The target is the NfeD-like C-terminal domain-containing protein from Cyanobacteriota.

Target sequence: MFIFQNPSDRRAIVEETIRPNHSGRVRFQGSWWFARCMADITIEPGEEVCVVGHQGITLLVEPSLVLTSGKN

Starting antibody Fv, with each chain numbered sequentially: VH: QVQLVQSGAEVKKPGSSVKVSCKASGYNFKYNLTHWVRQAPGQGLEWIGWILLLFGLTEYNEKFKGKATITADESTNTAYMELSSLRSEDTAVYYCARGEGTEYIDYWGQGTLVTVSS VL: DIQMTQSPSTLSASVGDRVTITCRSSQSLLDSHGNNYLEWYQQKPGKAPKLLIYKASTLQSGVPARFSGSGSGTEFTLTISSLQPDDFATYYCFQDLSYPYTFGQGTKVEVK

Modelled complex:
């Protein structure tokens, strides 16, 4: 199990759509990674996600809570 | 300025082992695959396996399981491949190479010739 | 295992020629997102391979525009639009879709 201490170290940007039960791709730490989201949602290219774990070399991601607060 | 610099050529006797090093610089070594590929004299390229330090994972071509052991040292940004029980057919140039993250190979080391002869 | 077969094995050409090399895979290299997991590498004697094309058709940064890749699924082509002296080399296709990752046997492009 790998745990990031800084929230910014967990940041990734979606590059290929992440669909429920399907891998997409993210730009993470300057490189391309396969990524999945365990929630029943679709995440589109350009959206920011947070890395919360991994299965093999596939990242497990969730929508970023930091960016959703915007003006608030 | 991505660079992979490998250890020098080795001449080994059958039955011995060899450990080839691959020092990475100019990129985040921990977050990119390091592959190993071999090329026997006058022949094509064969993929051996990779290591990913971020998760402590390796993957091997089944052909090389039991022959090759891939390791890495984060503190020195160095990958290693050890070949055991050397035979003459293990004579080849061995390359390390960087994956773009977990994707395609984009940069290669200069290669290390391993010669196994009696 | 996915077998990668290149043709021709050897090709004689002159500077200025249009050169076409083909690569056939025993299984489709296309994923559900429309990416083909096929790369082209150039190798000169005594040197490491150099990436030319990734994902079948995307030119690597710093590679001359006379190189192009095309194809999808099981058949792929590397084209050199006007061969230059620096292009005499051996070319390999490579699949990185499924383990074990495999190379084609190579195509040597040599001076006529």
């Amino acid at each position: 199990m790998f745990i990031f201490q800084n929230p910014s170290d967990r940041r990734a940007i979606v590059e290929e759509t992440i669909r429920p039960n399907h891998s997409g791709r993210v730009r993470f730490q300057g490189s391309w990674w396969f990524a999945r989201c365990m929630a029943d949602i679709t995440i589109e290219p350009g959206e920011e996600v947070c890395v919360v774990g991994h299965q093999g070399i596939t990242l497990l991601v969730e929508p970023s809570l930091v960016l959703t607060s915007g003006k608030n | 300025q991505v660079q992979l610099v490998q250890s020098g050529a080795e001449v080994k006797k059958p039955g011995s082992s060899v450990k080839v090093s691959c020092k990475a610089s100019g990129y985040n070594f921990k977050y990119n695959l390091t592959h190993w590929v071999r090329q026997a004299p006058g022949q094509g390229l064969e993929w051996i396996g990779w290591i990913l330090l971020l998760f402590g994972l390796t993957e091997y071509n089944e052909k090389f399981k039991g022959k090759a052991t891939i390791t890495a040292d984060e503190s020195t940004n160095t990958a290693y491949m050890e070949l055991s029980s050397l035979r003459s057919e293990d004579t080849a140039v061995y390359y390390c190479a960087r994956g773009e993250g977990t994707e395609y190979i984009d940069y290669w080391g200069q290669g290390t010739l391993v010669t196994v002869s009696s | 295992d996915i077998q990668m077969t290149q043709s021709p094995s050897t090709l004689s050409a002159s500077v200025g020629d249009r050169v076409t090399i083909t690569c056939r895979s025993s299984q489709s290299l296309l994923d559900s997102h429309g990416n083909n997991y096929l790369e082209w590498y150039q190798q000169k004697p005594g040197k490491a391979p150099k990436l030319l094309i990734y994902k079948a058709s995307t030119l690597q940064s710093g590679v001359p525009a006379r190189f192009s890749g095309s194809g999808s699924g099981t058949e792929f082509t590397l084209t050199i639009s006007s061969l230059q002296p620096d292009d005499f080399a051996t070319y390999y296709c490579f699949q990185d879709l499924s383990y074990p990752y495999t190379f084609g046997q190579g195509t040597k492009v040599e001076v006529k």

All structures and binding changes described here are computational predictions, and none is measured.

## VH position 102, lysine

The first variant changes VH threonine 102 to lysine in CDR-H3. The threonine lies against target Trp33 and Ile57 and hydrogen bonds to the backbone of target Trp32, partly through its own backbone. With lysine, the predicted hold on the target is essentially unchanged, and the starting design remains the parent.

The lysine touches target Phe34 and Ile57, but the hydrogen bonds disappear. VH Tyr31 and Phe55 lose target Trp33, VH Glu100 loses target Trp32, and VH Phe55 gains target Ile57. The flexible side chain may find enough alternative packing to offset the losses.

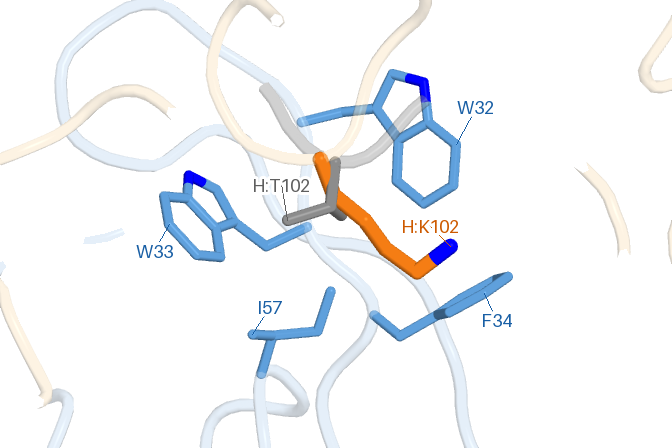
VH threonine 102 to lysine with target Trp32, Trp33, Phe34 and Ile57, showing the old side chain in gray, the new one in orange and the target residues in blue. These views use one predicted model apiece and draw its polar contacts as dashes; a bond that most other predictions lack is treated as absent in the text.

## VH position 56, aspartate

VH glycine 56 to aspartate alters a CDR-H2 residue that has no stable contact with the target. Introducing aspartate is predicted to leave binding intact, and the parent stays. The new side chain also makes no lasting contact, which probably explains the tolerance, although VH Glu100 again loses target Trp32.

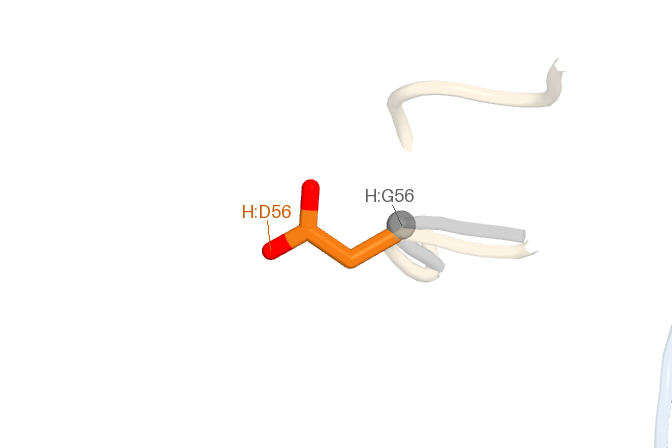
VH glycine 56 to aspartate, with no target residue close enough to draw.

## VH position 31, glutamate

VH tyrosine 31 to glutamate removes a CDR-H1 ring that rests against target Phe4, Phe28, Gln29 and Trp33. Judged against the parent, the variant's predicted hold is looser, and the change is dropped. The complex cannot be modelled reliably, so the new contacts are unknown. A small charged group is probably a poor substitute for a ring in this largely aromatic patch.

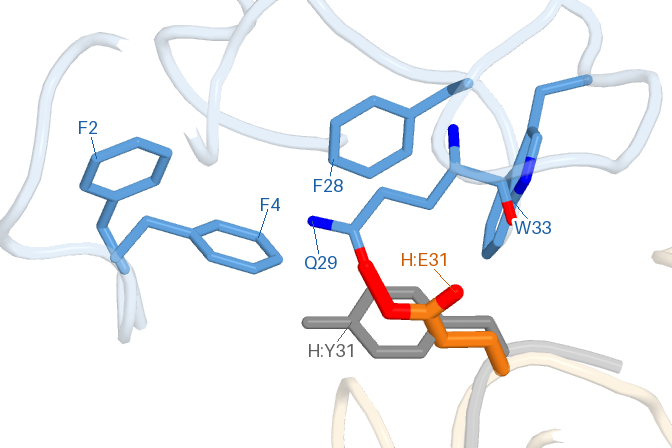
VH tyrosine 31 to glutamate, with target Phe2, Phe4, Phe28, Gln29 and Trp33.

## VH position 31, lysine

VH tyrosine 31 to lysine puts a positive charge in place of the same ring. The binder is expected to bind worse, and the tyrosine stays. Again, no dependable binding geometry emerges. Since both charges fare poorly, the loss of aromatic packing is a likelier cause than the sign of the charge.

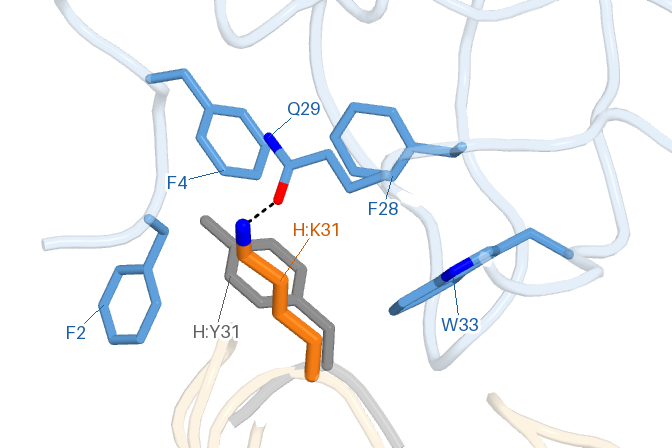
VH tyrosine 31 to lysine, with target Phe2, Phe4, Phe28, Gln29 and Trp33.

## VH position 31, histidine

VH tyrosine 31 to histidine offers that patch a smaller, more polar ring. Predicted binding is impaired, and the parent is retained. The binder's placement is uncertain here too. Aromaticity alone seems insufficient, and the patch may need tyrosine's size and nonpolar surface.

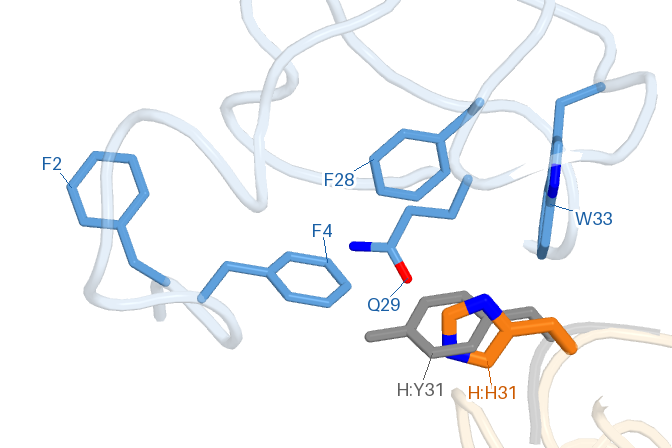
VH tyrosine 31 to histidine, with target Phe2, Phe4, Phe28, Gln29 and Trp33.

## VH position 100, tyrosine

VH glutamate 100 to tyrosine replaces a CDR-H3 residue that forms a salt bridge with target Arg27 and touches target Ser31 and Trp32. Relative to the parent, the variant is predicted to bind better, and it becomes the new parent.

The tyrosine hydrogen bonds to target Arg27 and keeps the contacts with target Ser31 and Trp32. Nearby, VH Gly101 gains a backbone hydrogen bond to target Ser31, while VH Tyr104 and VL Tyr54 both meet target Trp32. The ring likely helps seat the loop around the tryptophan while preserving a polar link to the arginine, outweighing the lost salt bridge.

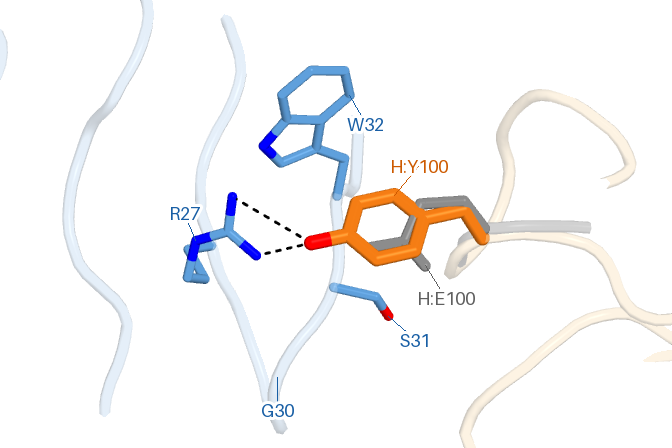
VH glutamate 100 to tyrosine, with target Arg27, Gly30, Ser31 and Trp32.

## VH position 102, phenylalanine

VH threonine 102 to phenylalanine changes the residue that hydrogen bonds to the backbone of target Trp32 and lies beside target Trp33 and Ile57. With phenylalanine, the predicted hold loosens sharply, and the change is discarded.

The model gives no trustworthy arrangement for the complex. Lysine gave up the hydrogen bonds without penalty, albeit in the earlier parent, so their loss is unlikely to be the whole explanation. A rigid, bulky ring may not fit where a flexible chain can bend aside.

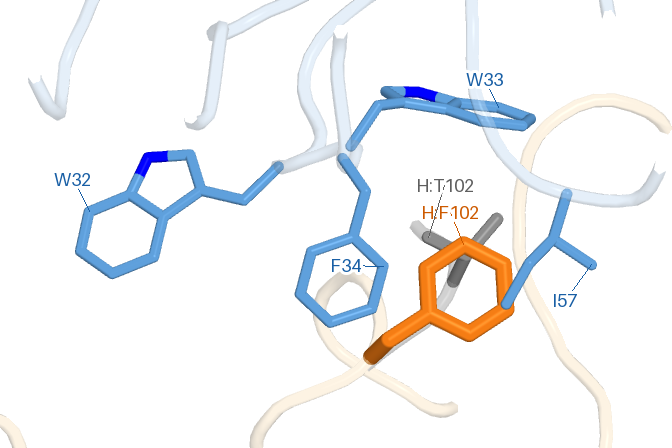
VH threonine 102 to phenylalanine, with target Trp32, Trp33, Phe34 and Ile57.

## VL position 97, glutamate

VL leucine 97 to glutamate alters a CDR-L3 residue with no persistent target contact. Introducing glutamate is predicted to raise binding, and the change is carried forward. The glutamate also stays clear of the target, although VH Glu103 regains packing against target Arg25, a contact seen in the starting design. An indirect effect on the loops is possible, but the contacts do not establish a cause.

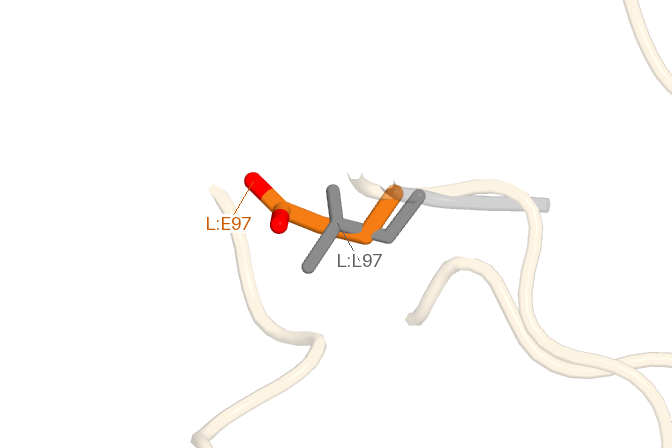
VL leucine 97 to glutamate, with no target residue close enough to draw.

## VH position 31, arginine

VH tyrosine 31 to arginine replaces a ring that, in the current parent, touches target Phe28, Gln29 and Trp33. Judged against that parent, the variant's computed hold is much looser, and the tyrosine is kept. No reliable complex is obtained. Arginine has a flat group capable of stacking, but like the other replacements it probably lacks the broad nonpolar face this patch favors.

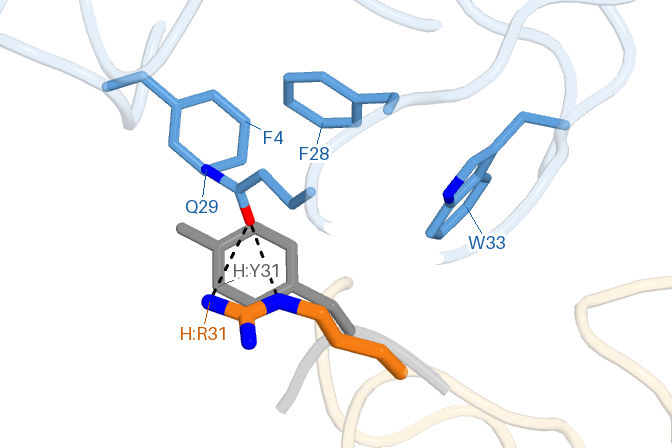
VH tyrosine 31 to arginine, with target Phe4, Phe28, Gln29 and Trp33.

## VH position 32, arginine

VH asparagine 32 to arginine replaces a CDR-H1 residue that hydrogen bonds to target Ser31. With arginine in place, the binder is expected to bind worse, and the parent stands.

The arginine touches the serine without hydrogen bonding to it. VH Tyr31 and Phe55 lose target Trp33, and VH Thr102 loses a hydrogen bond to the backbone of target Trp32. The longer side chain may displace its neighbors from this strand.

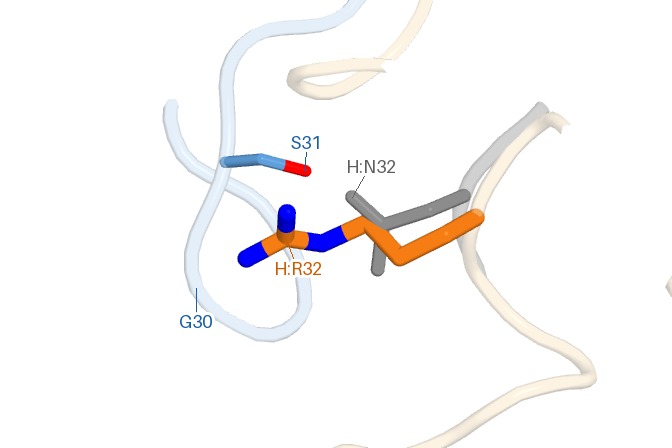
VH asparagine 32 to arginine, with target Gly30 and Ser31.

## VL position 54, proline

VL tyrosine 54 to proline changes a framework residue that lies against target Trp32. Predicted binding is severely impaired, and the change is not kept. The proline makes no sustained target contact. Losing the ring probably weakens the packing around the tryptophan, and proline may also distort the backbone leading into CDR-L2. This variant cannot separate the two effects.

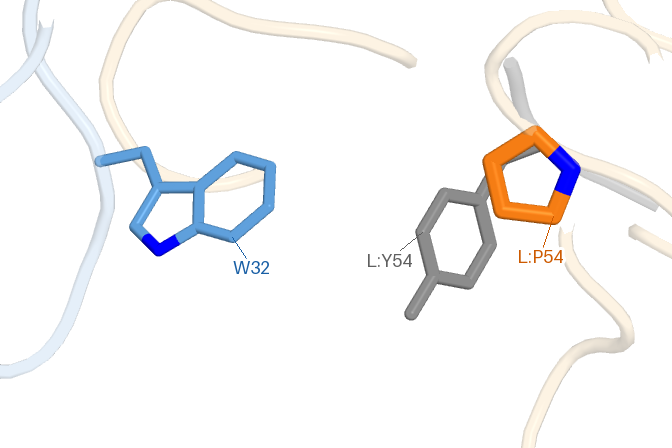
VL tyrosine 54 to proline, with target Trp32.

## VH position 103, methionine

VH glutamate 103 to methionine replaces a CDR-H3 residue that forms a salt bridge with target Arg25 and contacts that residue, Trp32 and Phe34. Relative to the parent, the variant is predicted to bind better, and it takes over as parent.

Methionine gives up the salt bridge, keeps the packing and also reaches target Trp33. A flexible nonpolar chain probably suits these aromatic surroundings better than a carboxylate, which must shed water to enter them.

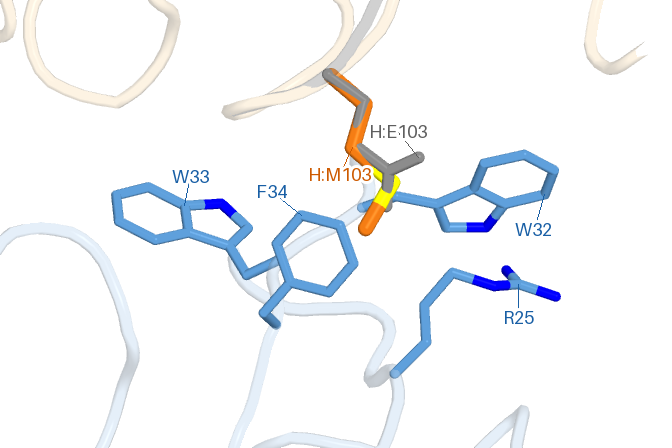
VH glutamate 103 to methionine, with target Arg25, Trp32, Trp33 and Phe34.

## VL position 96, threonine

VL aspartate 96 to threonine alters a CDR-L3 residue that makes no stable target contact. With threonine, the modelled hold loosens, and the aspartate is retained. The threonine does not engage the target either, so the contacts leave this result unexplained.

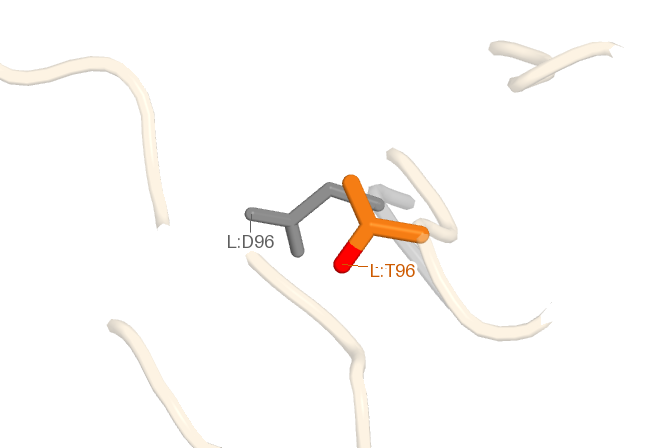
VL aspartate 96 to threonine, with no target residue close enough to draw.

## VH position 56, aspartate in the current parent

VH glycine 56 to aspartate is now made in the updated parent, where the glycine still has no lasting target contact. Introducing aspartate is predicted to leave binding about the same, and the change is not adopted. The aspartate again stays off the target, suggesting that either background can accommodate it.

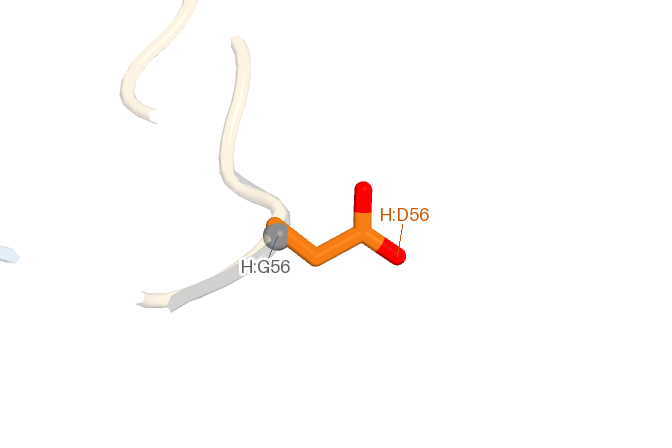
VH glycine 56 to aspartate, with no target residue close enough to draw.

## VH position 30, leucine

VH lysine 30 to leucine changes a CDR-H1 residue with no consistent target contact. Judged against the parent, the predicted hold is neither firmer nor looser, and the lysine stays. Although it adjoins VH Tyr31, the leucine finds no partner, so its nonpolar surface likely goes unused.

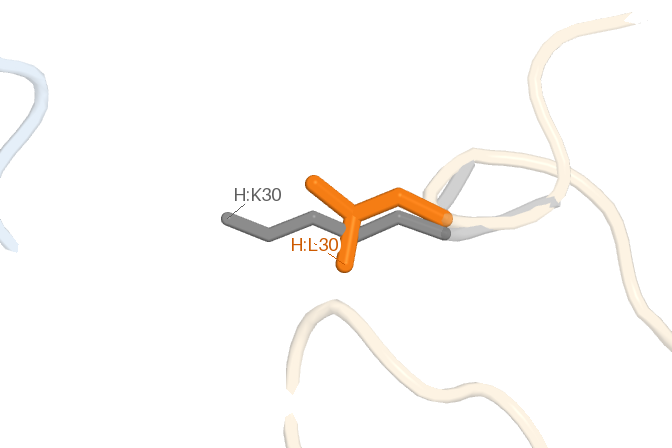
VH lysine 30 to leucine, with no target residue close enough to draw.

## VL position 33, asparagine

VL histidine 33 to asparagine replaces a CDR-L1 residue that touches target Glu16 and hydrogen bonds to the backbone of target Thr17. With asparagine in place, the binder is expected to bind about equally well, and the parent is unchanged.

The asparagine still touches target Glu16 but hydrogen bonds to the backbone of target Ser23 instead. VL Asp31 also no longer sits near the like charge of target Glu16. One backbone partner appears to serve about as well as the other.

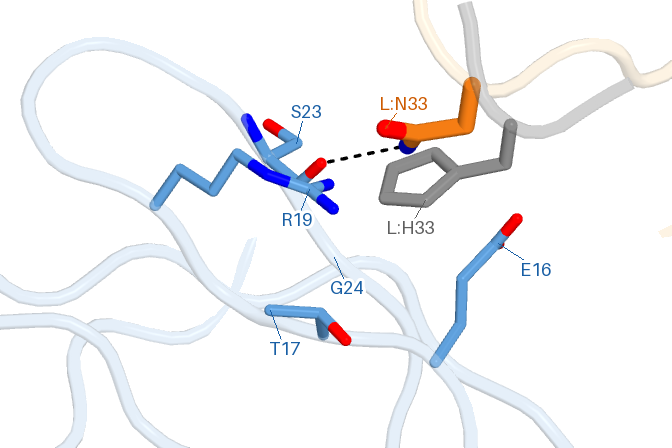
VL histidine 33 to asparagine, with target Glu16, Thr17, Arg19, Ser23 and Gly24.

## The resulting design

The best design carries VH glutamate 100 to tyrosine, VL leucine 97 to glutamate and VH glutamate 103 to methionine. It is predicted to bind far better than the starting design, and its interface is modelled with confidence.

Final sequence: VH: QVQLVQSGAEVKKPGSSVKVSCKASGYNFKYNLTHWVRQAPGQGLEWIGWILLLFGLTEYNEKFKGKATITADESTNTAYMELSSLRSEDTAVYYCARGYGTMYIDYWGQGTLVTVSS VL: DIQMTQSPSTLSASVGDRVTITCRSSQSLLDSHGNNYLEWYQQKPGKAPKLLIYKASTLQSGVPARFSGSGSGTEFTLTISSLQPDDFATYYCFQDESYPYTFGQGTKVEVK

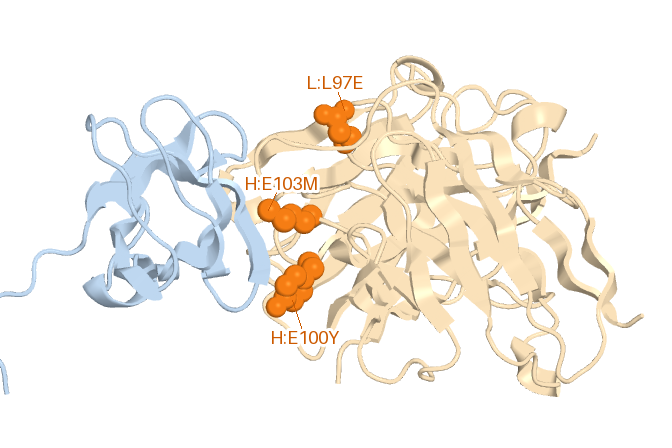
The final complex, with the target in pale blue, the binder in pale orange and side chains that differ from the start as orange spheres.

## What the target favors

The predictions favor aromatic and nonpolar packing around the target strand from Ser31 to Phe34. Tyrosine at VH 100 and methionine at VH 103 each outperform a glutamate that formed a salt bridge, while staying in contact with target Arg27 and Arg25, respectively. VL Tyr54 and VH Tyr104 add rings against target Trp32. VH Tyr31 covers target Phe28, Gln29 and Trp33, and is preferred over histidine and every charged replacement tried.

Compact polar residues suit the positions that hydrogen bond to this strand, VH Asn32 and Thr102, although lysine is tolerated at the latter in the starting design. VH Trp50, Leu52, Leu54 and Phe55 together supply nonpolar contacts around target Trp33 and Ile57, but their individual importance is untested.

The predictions argue against arginine at VH 32, phenylalanine at VH 102 and proline at VL 54. They are indifferent to the changes tried at VH 30, VH 56 and VL 33. Positions without target contacts can still matter, since the model favors aspartate over threonine at VL 96 and glutamate over leucine at VL 97.